The target is a dihydrolipoamide acyltransferase from Clostridia: MEKAQLLNTTFTFEQVVTEDMTASKGVPGTPDVFGTPMLVMMVENTCFKCMAQAAEEGEVSVGVTVDITHSSPTPVGMKVVCTAKVEKVDKKILTFSFEVKDEAGVIGTGTHVRAYVQKAKIEAKAAAKFNK

The starting binder is a nanobody, numbered sequentially along its chain: QVQLQESGGGLEQPGGSLRLSCATSGVDLDEYYVGWYRQAPGKQRELVATFLSRVAWSYADFVEGRFTISRDNAKNTVYLQMNGLRPEDTAVYYCHAFEYRGRTGSVDRYWGQGTQVTVSS

Folding the sequences together gives this model.
């Protein structure tokens, strides 16, 4: 599958909010609701799953930018659904728009950019930083 | 050993319905991307619908809610229910399975032989 064929497709991923996904689990003293870091991770996971469809051997995707508005709290036990659309394909760089809803409505929107990389190469490049 | 065998294609009238089946073996329906592509004469093969486990799915824009992908894990079978058929849906429909091991980036792709869907004009 060519990466350009992902243009304008949508990819949907759903999950139920667990206690391990709350803001207070990551930052003590914040509310016991679906945490913004976990919303970001959900968006990244959705876009990663989308990009896997056009991955070549040894390729994974990595995040480049995240621009997200988290506009409404969601309680533990409620279903959340992320829908991501590929807005642009520029060689190995994809731009997504996304919308996340809980059972009461929209809780998050924004844009996300990811790039295809060779997993072994990016890991080697990172490890090489110890040899400055 | 992965094997994919499609059935259920045929000739239909506009507005009609068809149900495609893909019998799978060697495919973990909870771990693989499994779905349908199509190829019309003179066009590139294009995604129709896919799912990954019970919680992730994708449809092409042109489906417009007319097609539904589903599965029966007990029978190792994936379905495409096609309603509201149009002449532009005429194509060979391929079952596709894709194992992506994100930990390594390893990819394995498997195709069925295809089943012809023809919608009269």
């Amino acid at each position: 599958m060519e990466k350009a064929q992902l243009l304008n497709t949508t990819f949907t991923f759903e999950q139920v909010v667990t206690e391990d996904m709350t803001a207070s689990k990551g930052v003590p003293g914040t509310p016991d609701v679906f945490g913004t870091p976990m919303l970001v991770m959900m968006v990244e996971n959705t876009c990663f799953k989308c990009m896997a469809q056009a991955a070549e051997e040894g390729e994974v995707s990595v995040g480049v930018t995240v621009d997200i508005t988290h506009s409404s709290p969601t309680p533990v036990g409620m279903k959340v659904v992320c829908t991501a659309k590929v807005e642009k394909v520029d060689k190995k760089i994809l731009t997504f728009s996304f919308e996340v809803k809980d059972e009461a409505g929209v809780i998050g929107t924004g844009t996300h950019v990811r790039a295809y990389v060779q997993k072994a190469k990016i890991e080697a490049k990172a490890a090489a930083k110890f040899n400055k | 050993q992965v094997q994919l065998q499609e059935s259920g294609g045929g000739l239909e009238q506009p507005g009609g319905s068809l149900r495609l089946s893909c019998a799978t073996s060697g495919v973990d329906l909870d771990e693989y991307y499994v779905g349908w592509y199509r190829q019309a004469p003179g066009k590139q093969r294009e995604l129709v619908a896919t799912f990954l486990s019970r919680v992730a799915w994708s449809y092409a824009d042109f489906v417009e809610g007319r097609f539904t992908i589903s599965r029966d894990n007990a029978k190792n079978t994936v379905y495409l229910q096609m309603n509201g058929l149009r002449p532009e849906d005429t194509a060979v429909y391929y079952c596709h399975a894709f194992e992506y091991r994100g930990r390594t980036g390893s990819v394995d792709r498997y195709w069925g032989q295809g089943t012809q869907v023809t919608v009269s004009s």

Nothing here is measured in a lab: every structure and outcome is a computed prediction.

## Leucine at 98

Is leucine in place of the binder's Phe98, which rests against target Ala52 and Gln53, harmful or helpful? Neither, the prediction suggests, so the starting sequence remains our working design. Leucine only grazes those two residues, which implies that the ring's close contact is dispensable.

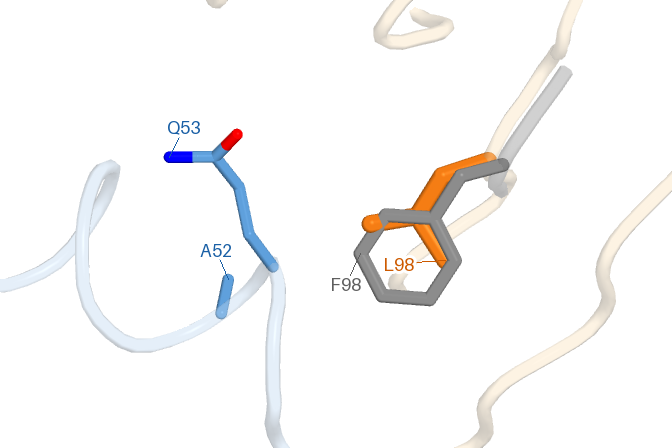
Leucine (orange) in place of binder Phe98 (gray), with target Ala52 and Gln53 in blue. Dashes in these pictures mark polar contacts in a single prediction; only those that persist from model to model count as bonds in the text.

## Tyrosine at 58

The binder's Ser58, in CDR2, hydrogen-bonds to the backbone of target Thr10 and lies against Phe11. Which binds more strongly, the working design or one with tyrosine in place of Ser58? The working design, by a wide predicted margin. The variant cannot be placed reliably on the target, perhaps because a ring needs more room than this strand allows.

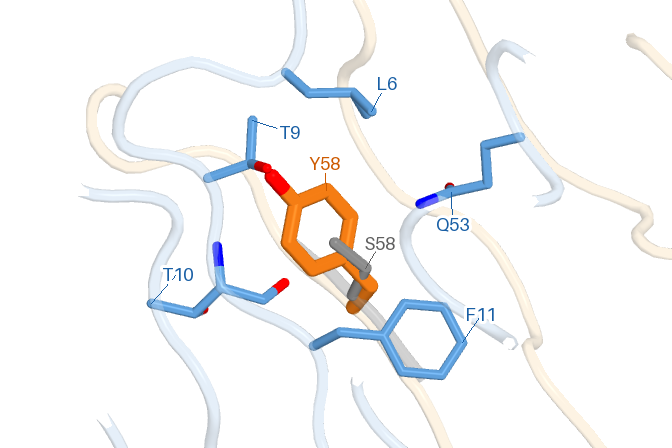
Tyrosine in place of Ser58, overlaid on the working design's pose near target Thr9, Thr10 and Phe11.

## Phenylalanine at 100

In CDR3, Tyr100 touches target Phe48, Ala52 and Ala55 and hydrogen-bonds to the backbone of Glu59. Is binding weaker or stronger with phenylalanine in its place? Weaker, as modelled. The ring still meets Phe48 and Ala52, but the hydrogen bond and the Ala55 contact disappear. The hydroxyl probably anchors the ring.

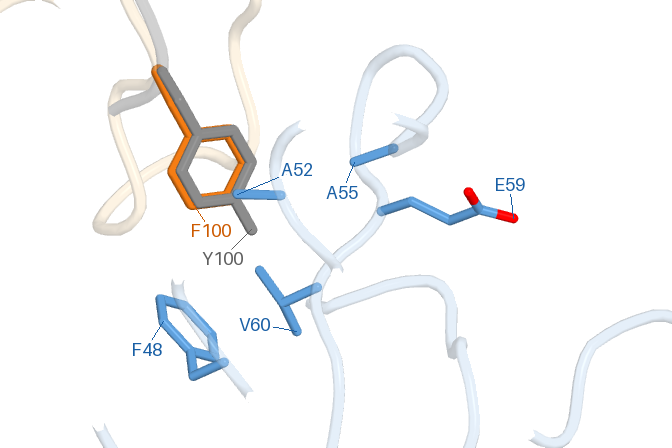
Phenylalanine in place of Tyr100, with target Phe48, Ala52, Ala55 and Glu59.

## Positions 54 and 57

The binder's Arg54 brushes target Glu14, while its Trp57 covers Thr12 and Glu14 and pairs backbones with Thr12. How would binding shift with lysine in place of Arg54 and glutamine in place of Trp57? It is predicted to weaken greatly. Gln57 keeps only the backbone bond, and Lys54 makes no lasting contact. Losing the broad indole surface is a likely cause, though the two replacements are not separated.

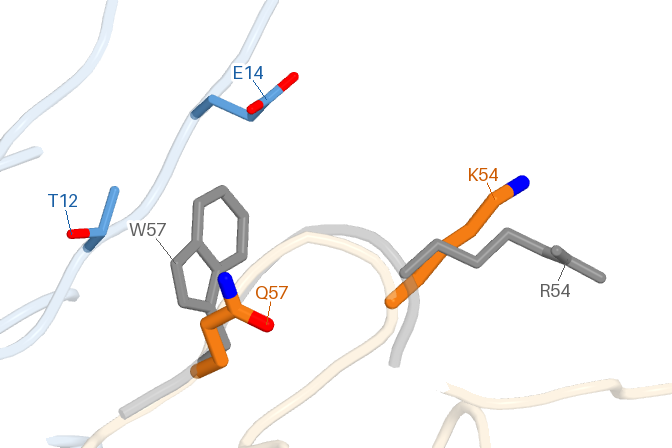
Glutamine in place of Trp57 and lysine in place of Arg54, with target Thr12 and Glu14.

## Isoleucine at 58

Suppose someone claims that isoleucine in place of Ser58, the binder's contact with target Thr10 and Phe11, improves binding. Would you agree? The prediction disagrees: it is far worse, with no dependable binding pose. Like tyrosine, isoleucine adds bulk and removes serine's closely held hydroxyl, and either change could be responsible.

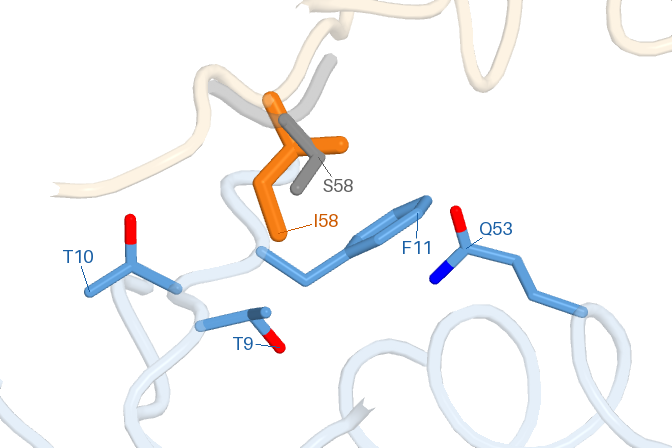
Isoleucine in place of Ser58, overlaid on the working design's pose near target Thr10 and Phe11.

## Positions 59, 98 and 106

Take histidine in place of Tyr59, tryptophan in place of Phe98 and asparagine in place of Ser106. Phe98 meets target Ala52 and Gln53, Tyr59 skims target Thr10, and Ser106 skims target Glu57 and Gly58. Does the binder hold on as well as before? No, its predicted hold is much poorer, and its placement becomes uncertain. Tryptophan may crowd the target helix, but any of the three could contribute.

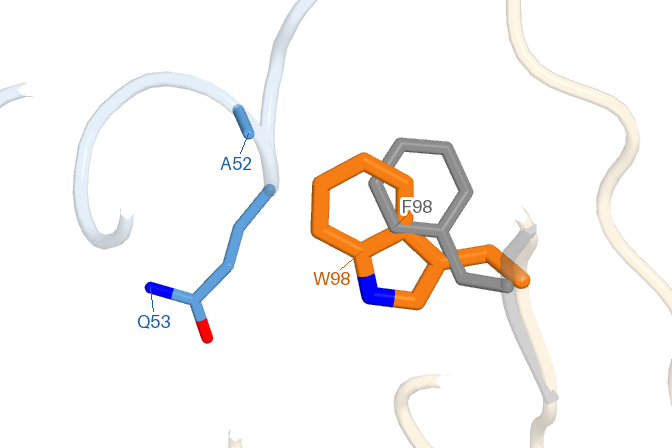
Tryptophan in place of Phe98, overlaid on the working design's pose beside target Ala52 and Gln53.

## Tyrosine at 98

Does tyrosine in place of Phe98, against target Ala52 and Gln53, harm or help? It harms predicted binding. Yet tyrosine keeps both contacts and adds a hydrogen bond to the backbone of Ala52, so the contacts do not explain the loss.

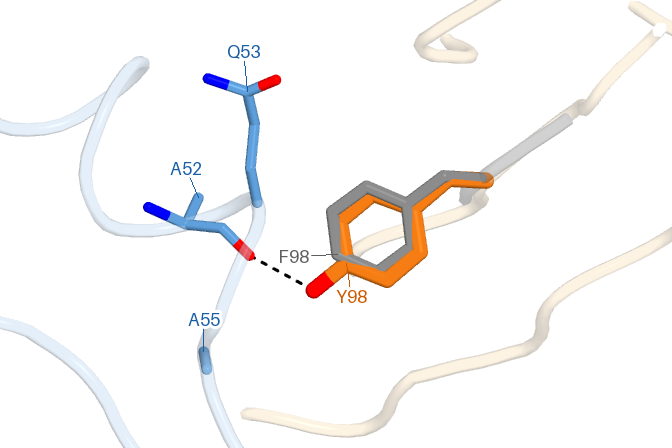
Tyrosine in place of Phe98, with target Ala52, Gln53 and Ala55.

## Positions 98 and 102

Now put glycine in place of Phe98, beside target Ala52 and Gln53, and alanine in place of Gly102, which grazes target Phe48, Val60 and Lys119. Which design binds more strongly? The working design is predicted to. Neither new residue keeps a steady contact. The binder's Tyr100 also loses target Ala55, and its Val107 loses a backbone hydrogen bond to target Glu57, suggesting that CDR3 shifts.

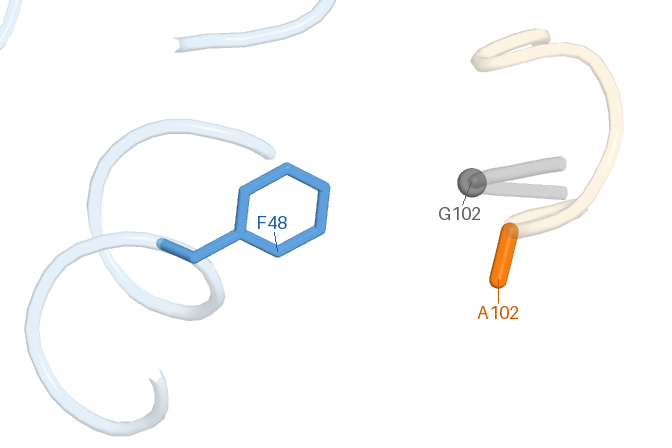
Alanine in place of Gly102, with target Phe48.

## Positions 50, 56 and 102

The binder's Ala56 nestles against target Phe11 and Phe13. Its Thr50 lightly touches target Gln53, as its Gly102 does Phe48, Val60 and Lys119. Weaker or stronger, with leucine in place of Thr50, asparagine in place of Ala56 and tryptophan in place of Gly102? Far weaker in the prediction, with no trustworthy pose. All three side chains grow, so crowding is plausible, though we cannot say where.

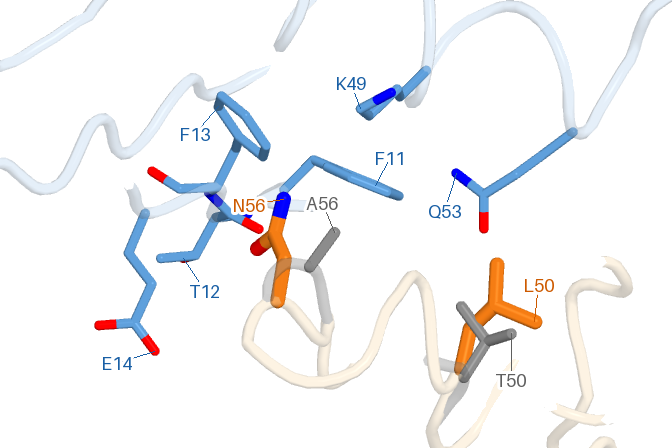
Asparagine in place of Ala56 and leucine in place of Thr50, overlaid on the working design's pose near target Phe11, Phe13 and Gln53.

## Positions 102 and 105

The binder's Gly105 pairs backbones with target Gly58, and its Gly102 skims target Phe48, Val60 and Lys119. What happens to binding with isoleucine in place of Gly102 and arginine in place of Gly105? It is expected to fall sharply. Ile102 leans on Phe48, and Arg105 keeps the backbone bond while touching Gly58 and Lys119, but binder Arg103 loses its backbone hydrogen bond to Lys119. The added contacts may come at the expense of the loop's shape.

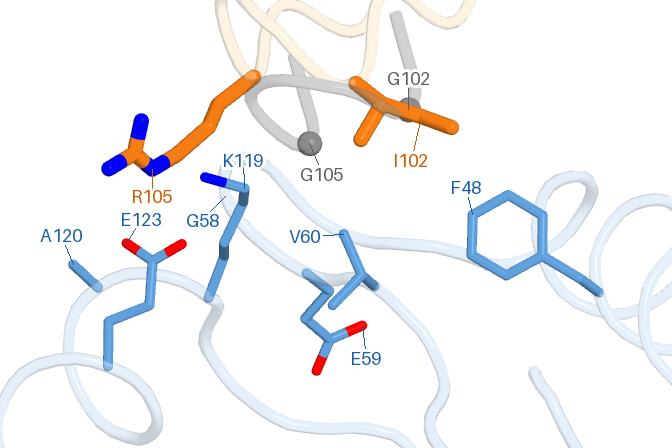
Arginine in place of Gly105 and isoleucine in place of Gly102, with target Phe48, Gly58 and Lys119.

## Positions 58, 105 and 109

Consider arginine in place of Ser58, aspartate in place of Gly105 and tyrosine in place of Arg109. The old residues hydrogen-bond to the target's backbone at Thr10, Gly58 and Gln53, respectively. Would you agree that this makes a better binder? It is computed to be far worse, with no settled placement. The earlier replacements of Ser58 make that position a suspect, without clearing the others.

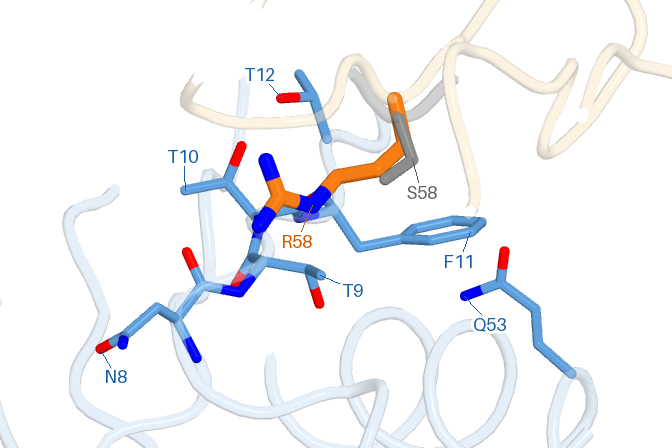
Arginine in place of Ser58, overlaid on the working design's pose near target Thr10, Phe11 and Thr12.

## Positions 106 and 109

The binder's Ser106 brushes target Glu57 and Gly58, and its Arg109 bonds to the backbone of target Gln53. Does the hold survive lysine in place of Ser106 and aspartate in place of Arg109? No, it is predicted to be much weaker, and no reliable pose emerges. Aspartate cannot donate a side-chain hydrogen bond as arginine does, which may be part of the reason.

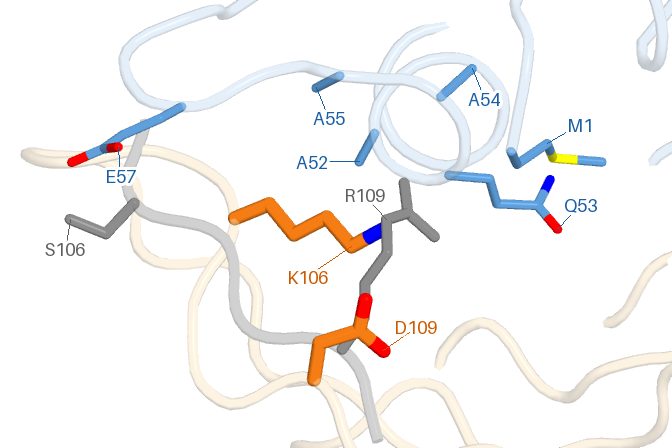
Aspartate in place of Arg109 and lysine in place of Ser106, with target Gln53, Ala55 and Glu57.

## Leucine at 99

The binder's Glu99 has no steady contact with the target. Is leucine in its place harmful or helpful? Helpful, according to the prediction, and Leu99 joins the working design. Leucine makes no steady contact either, so direct contacts offer no explanation. It might favor a useful conformation of CDR3.

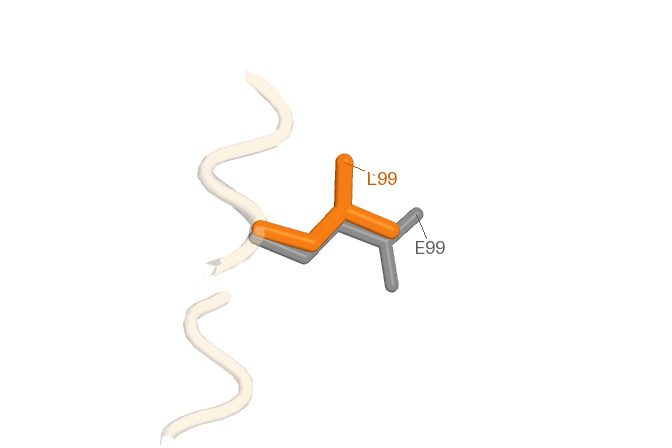
Leucine in place of Glu99, with no target residue near enough to draw.

## Positions 33, 50 and 105

In CDR1, Tyr33 touches target Phe11, Lys49, Ala52 and Gln53 and bonds to the backbone of Lys49. Binder Thr50 grazes Gln53, and binder Gly105 pairs with target Gly58. How does a design with tryptophan in place of Tyr33, serine in place of Thr50 and tyrosine in place of Gly105 rank? Far below the working design in predicted binding.

Trp33 retains only its packing against Lys49 and Ala52. Ser50 bonds to Gln53, and Tyr105 keeps its backbone bond while touching target Gly58, Val60 and Lys119. Elsewhere, binder Ala56 loses target Phe13, and binder Tyr59 and Arg103 lose backbone bonds to target Thr10 and Lys119. The larger rings may unseat the binder.

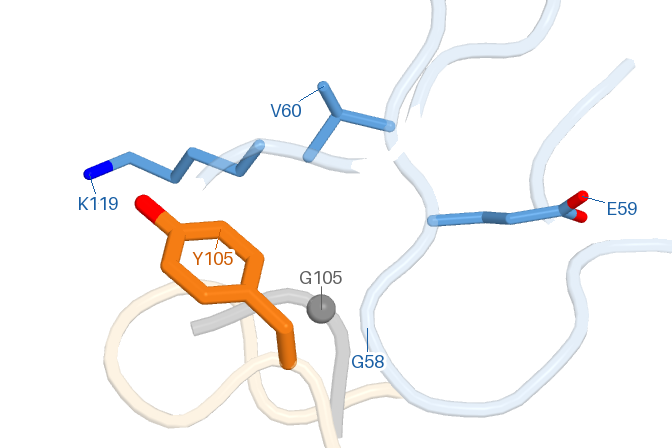
Tyrosine in place of Gly105, with target Gly58, Val60 and Lys119.

## Positions 54, 55 and 102

The binder's Val55 touches target Phe13 and Glu14, pairing backbones with the latter. Its Arg54 skims Glu14, and its Gly102 skims target Val60 and Lys119. Weaker or stronger, with glutamate in place of Arg54, threonine in place of Val55 and proline in place of Gly102? Stronger, as modelled, and all three enter the working design.

Glu54 still only skims Glu14, Thr55 keeps the Glu14 contacts but not Phe13, and Pro102 rests on target Phe48. Binder Thr50 now packs against and bonds to target Gln53, while binder Ala56 trades target Phe13 for Lys49. Proline may stiffen the loop usefully, but no single replacement can take the credit.

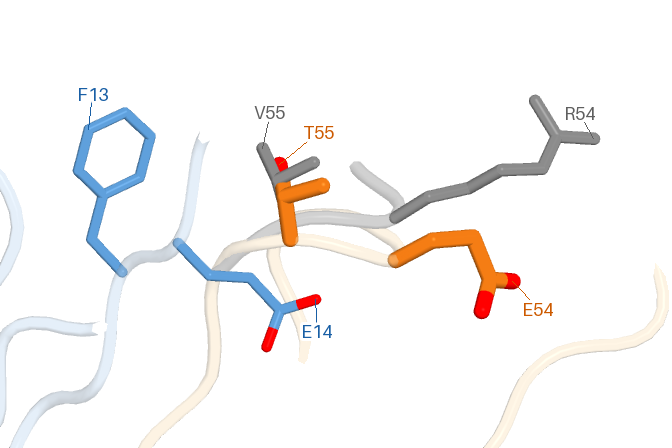
Threonine in place of Val55 and glutamate in place of Arg54, with target Phe13 and Glu14.

## Asparagine at 109

The binder's Arg109 now hydrogen-bonds to the backbone of target Gln53 and Ala55. How would binding shift with asparagine in its place? The prediction is a steep drop. Asn109 has no lasting target contact, probably because it is too short to reach the carbonyls at the end of the helix.

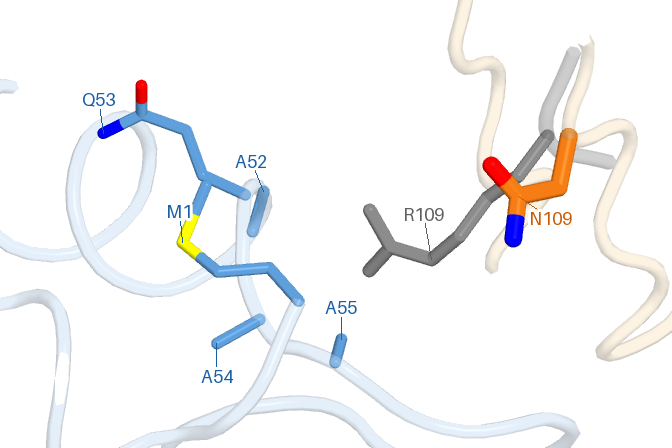
Asparagine in place of Arg109, with target Gln53, Ala54 and Ala55.

## Serine at 55

The binder's Thr55 touches target Glu14 and pairs with its backbone. Would you accept that serine in place of Thr55 binds better? The prediction has them about equal, so threonine stays. Serine keeps both contacts, suggesting that the extra methyl group matters little.

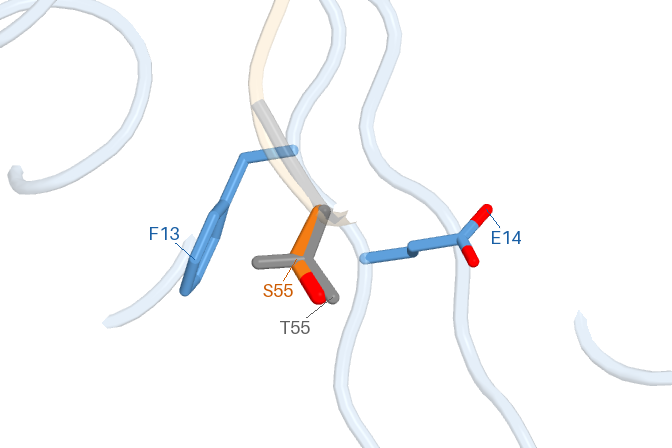
Serine in place of Thr55, with target Phe13 and Glu14.

## Positions 98 and 108

The binder's Phe98 still lies against target Ala52 and Gln53, while its Asp108 has no steady target contact. Does it hold on as well with glutamine in place of Phe98 and tyrosine in place of Asp108? Yes, and it is predicted to hold better, so both are kept. Gln98 bonds to the backbone of Ala52 and touches Gln53, while Tyr108 makes no steady contact. Tyr98 forms a bond to that same backbone and fares worse, so the bond alone seems insufficient. Glutamine's flexibility or an indirect effect of Tyr108 could be responsible.

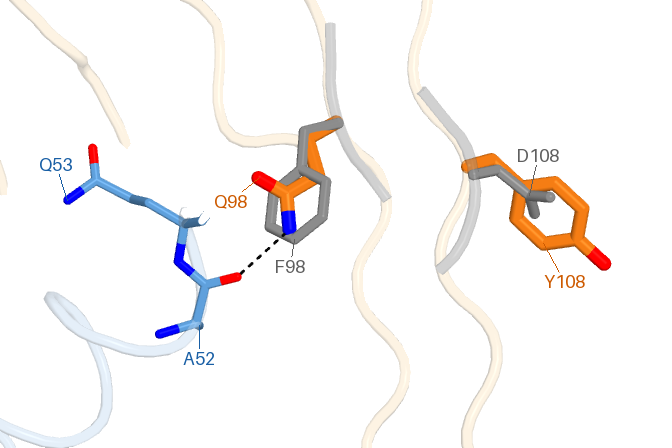
Glutamine in place of Phe98 and tyrosine in place of Asp108, with target Ala52 and Gln53.

## What the predictions favor

The best design carries Glu54, Thr55, Gln98, Leu99, Pro102 and Tyr108, has a confidently modelled interface, and is predicted to bind far better than the start: QVQLQESGGGLEQPGGSLRLSCATSGVDLDEYYVGWYRQAPGKQRELVATFLSETAWSYADFVEGRFTISRDNAKNTVYLQMNGLRPEDTAVYYCHAQLYRPRTGSVYRYWGQGTQVTVSS

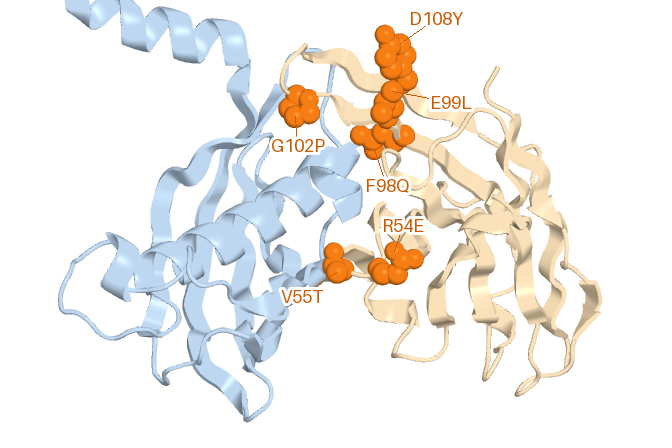
The final complex, with the target pale blue, the binder pale orange and the side chains that differ from the start as orange spheres.

So what does this target want? Along its strand from Asn8 to Glu14, the predictions favor backbone pairing with binder positions 55, 57, 59 and 61. Threonine and serine serve equally at 55, a broad tryptophan appears useful at 57, and 58 favors a small serine over tyrosine or isoleucine.

Around the target's helix and following loop, from Phe48 to Glu59, they favor side chains that hydrogen-bond to exposed backbone: the binder's Tyr33, the hydroxyl of Tyr100 and the long Arg109. Single replacements support the last two. Binder position 98 accepts phenylalanine, leucine or, alongside Tyr108, glutamine, while designs with larger rings there fare worse.

Elsewhere in CDR3, they favor leucine at 99 despite its lack of contact and, on the less certain evidence of combined replacements, proline at 102 and glycine at 105. They argue against enlarging Ser58, removing the hydroxyl of Tyr100, shortening Arg109, or adding bulk that gains contacts while costing existing backbone hydrogen bonds.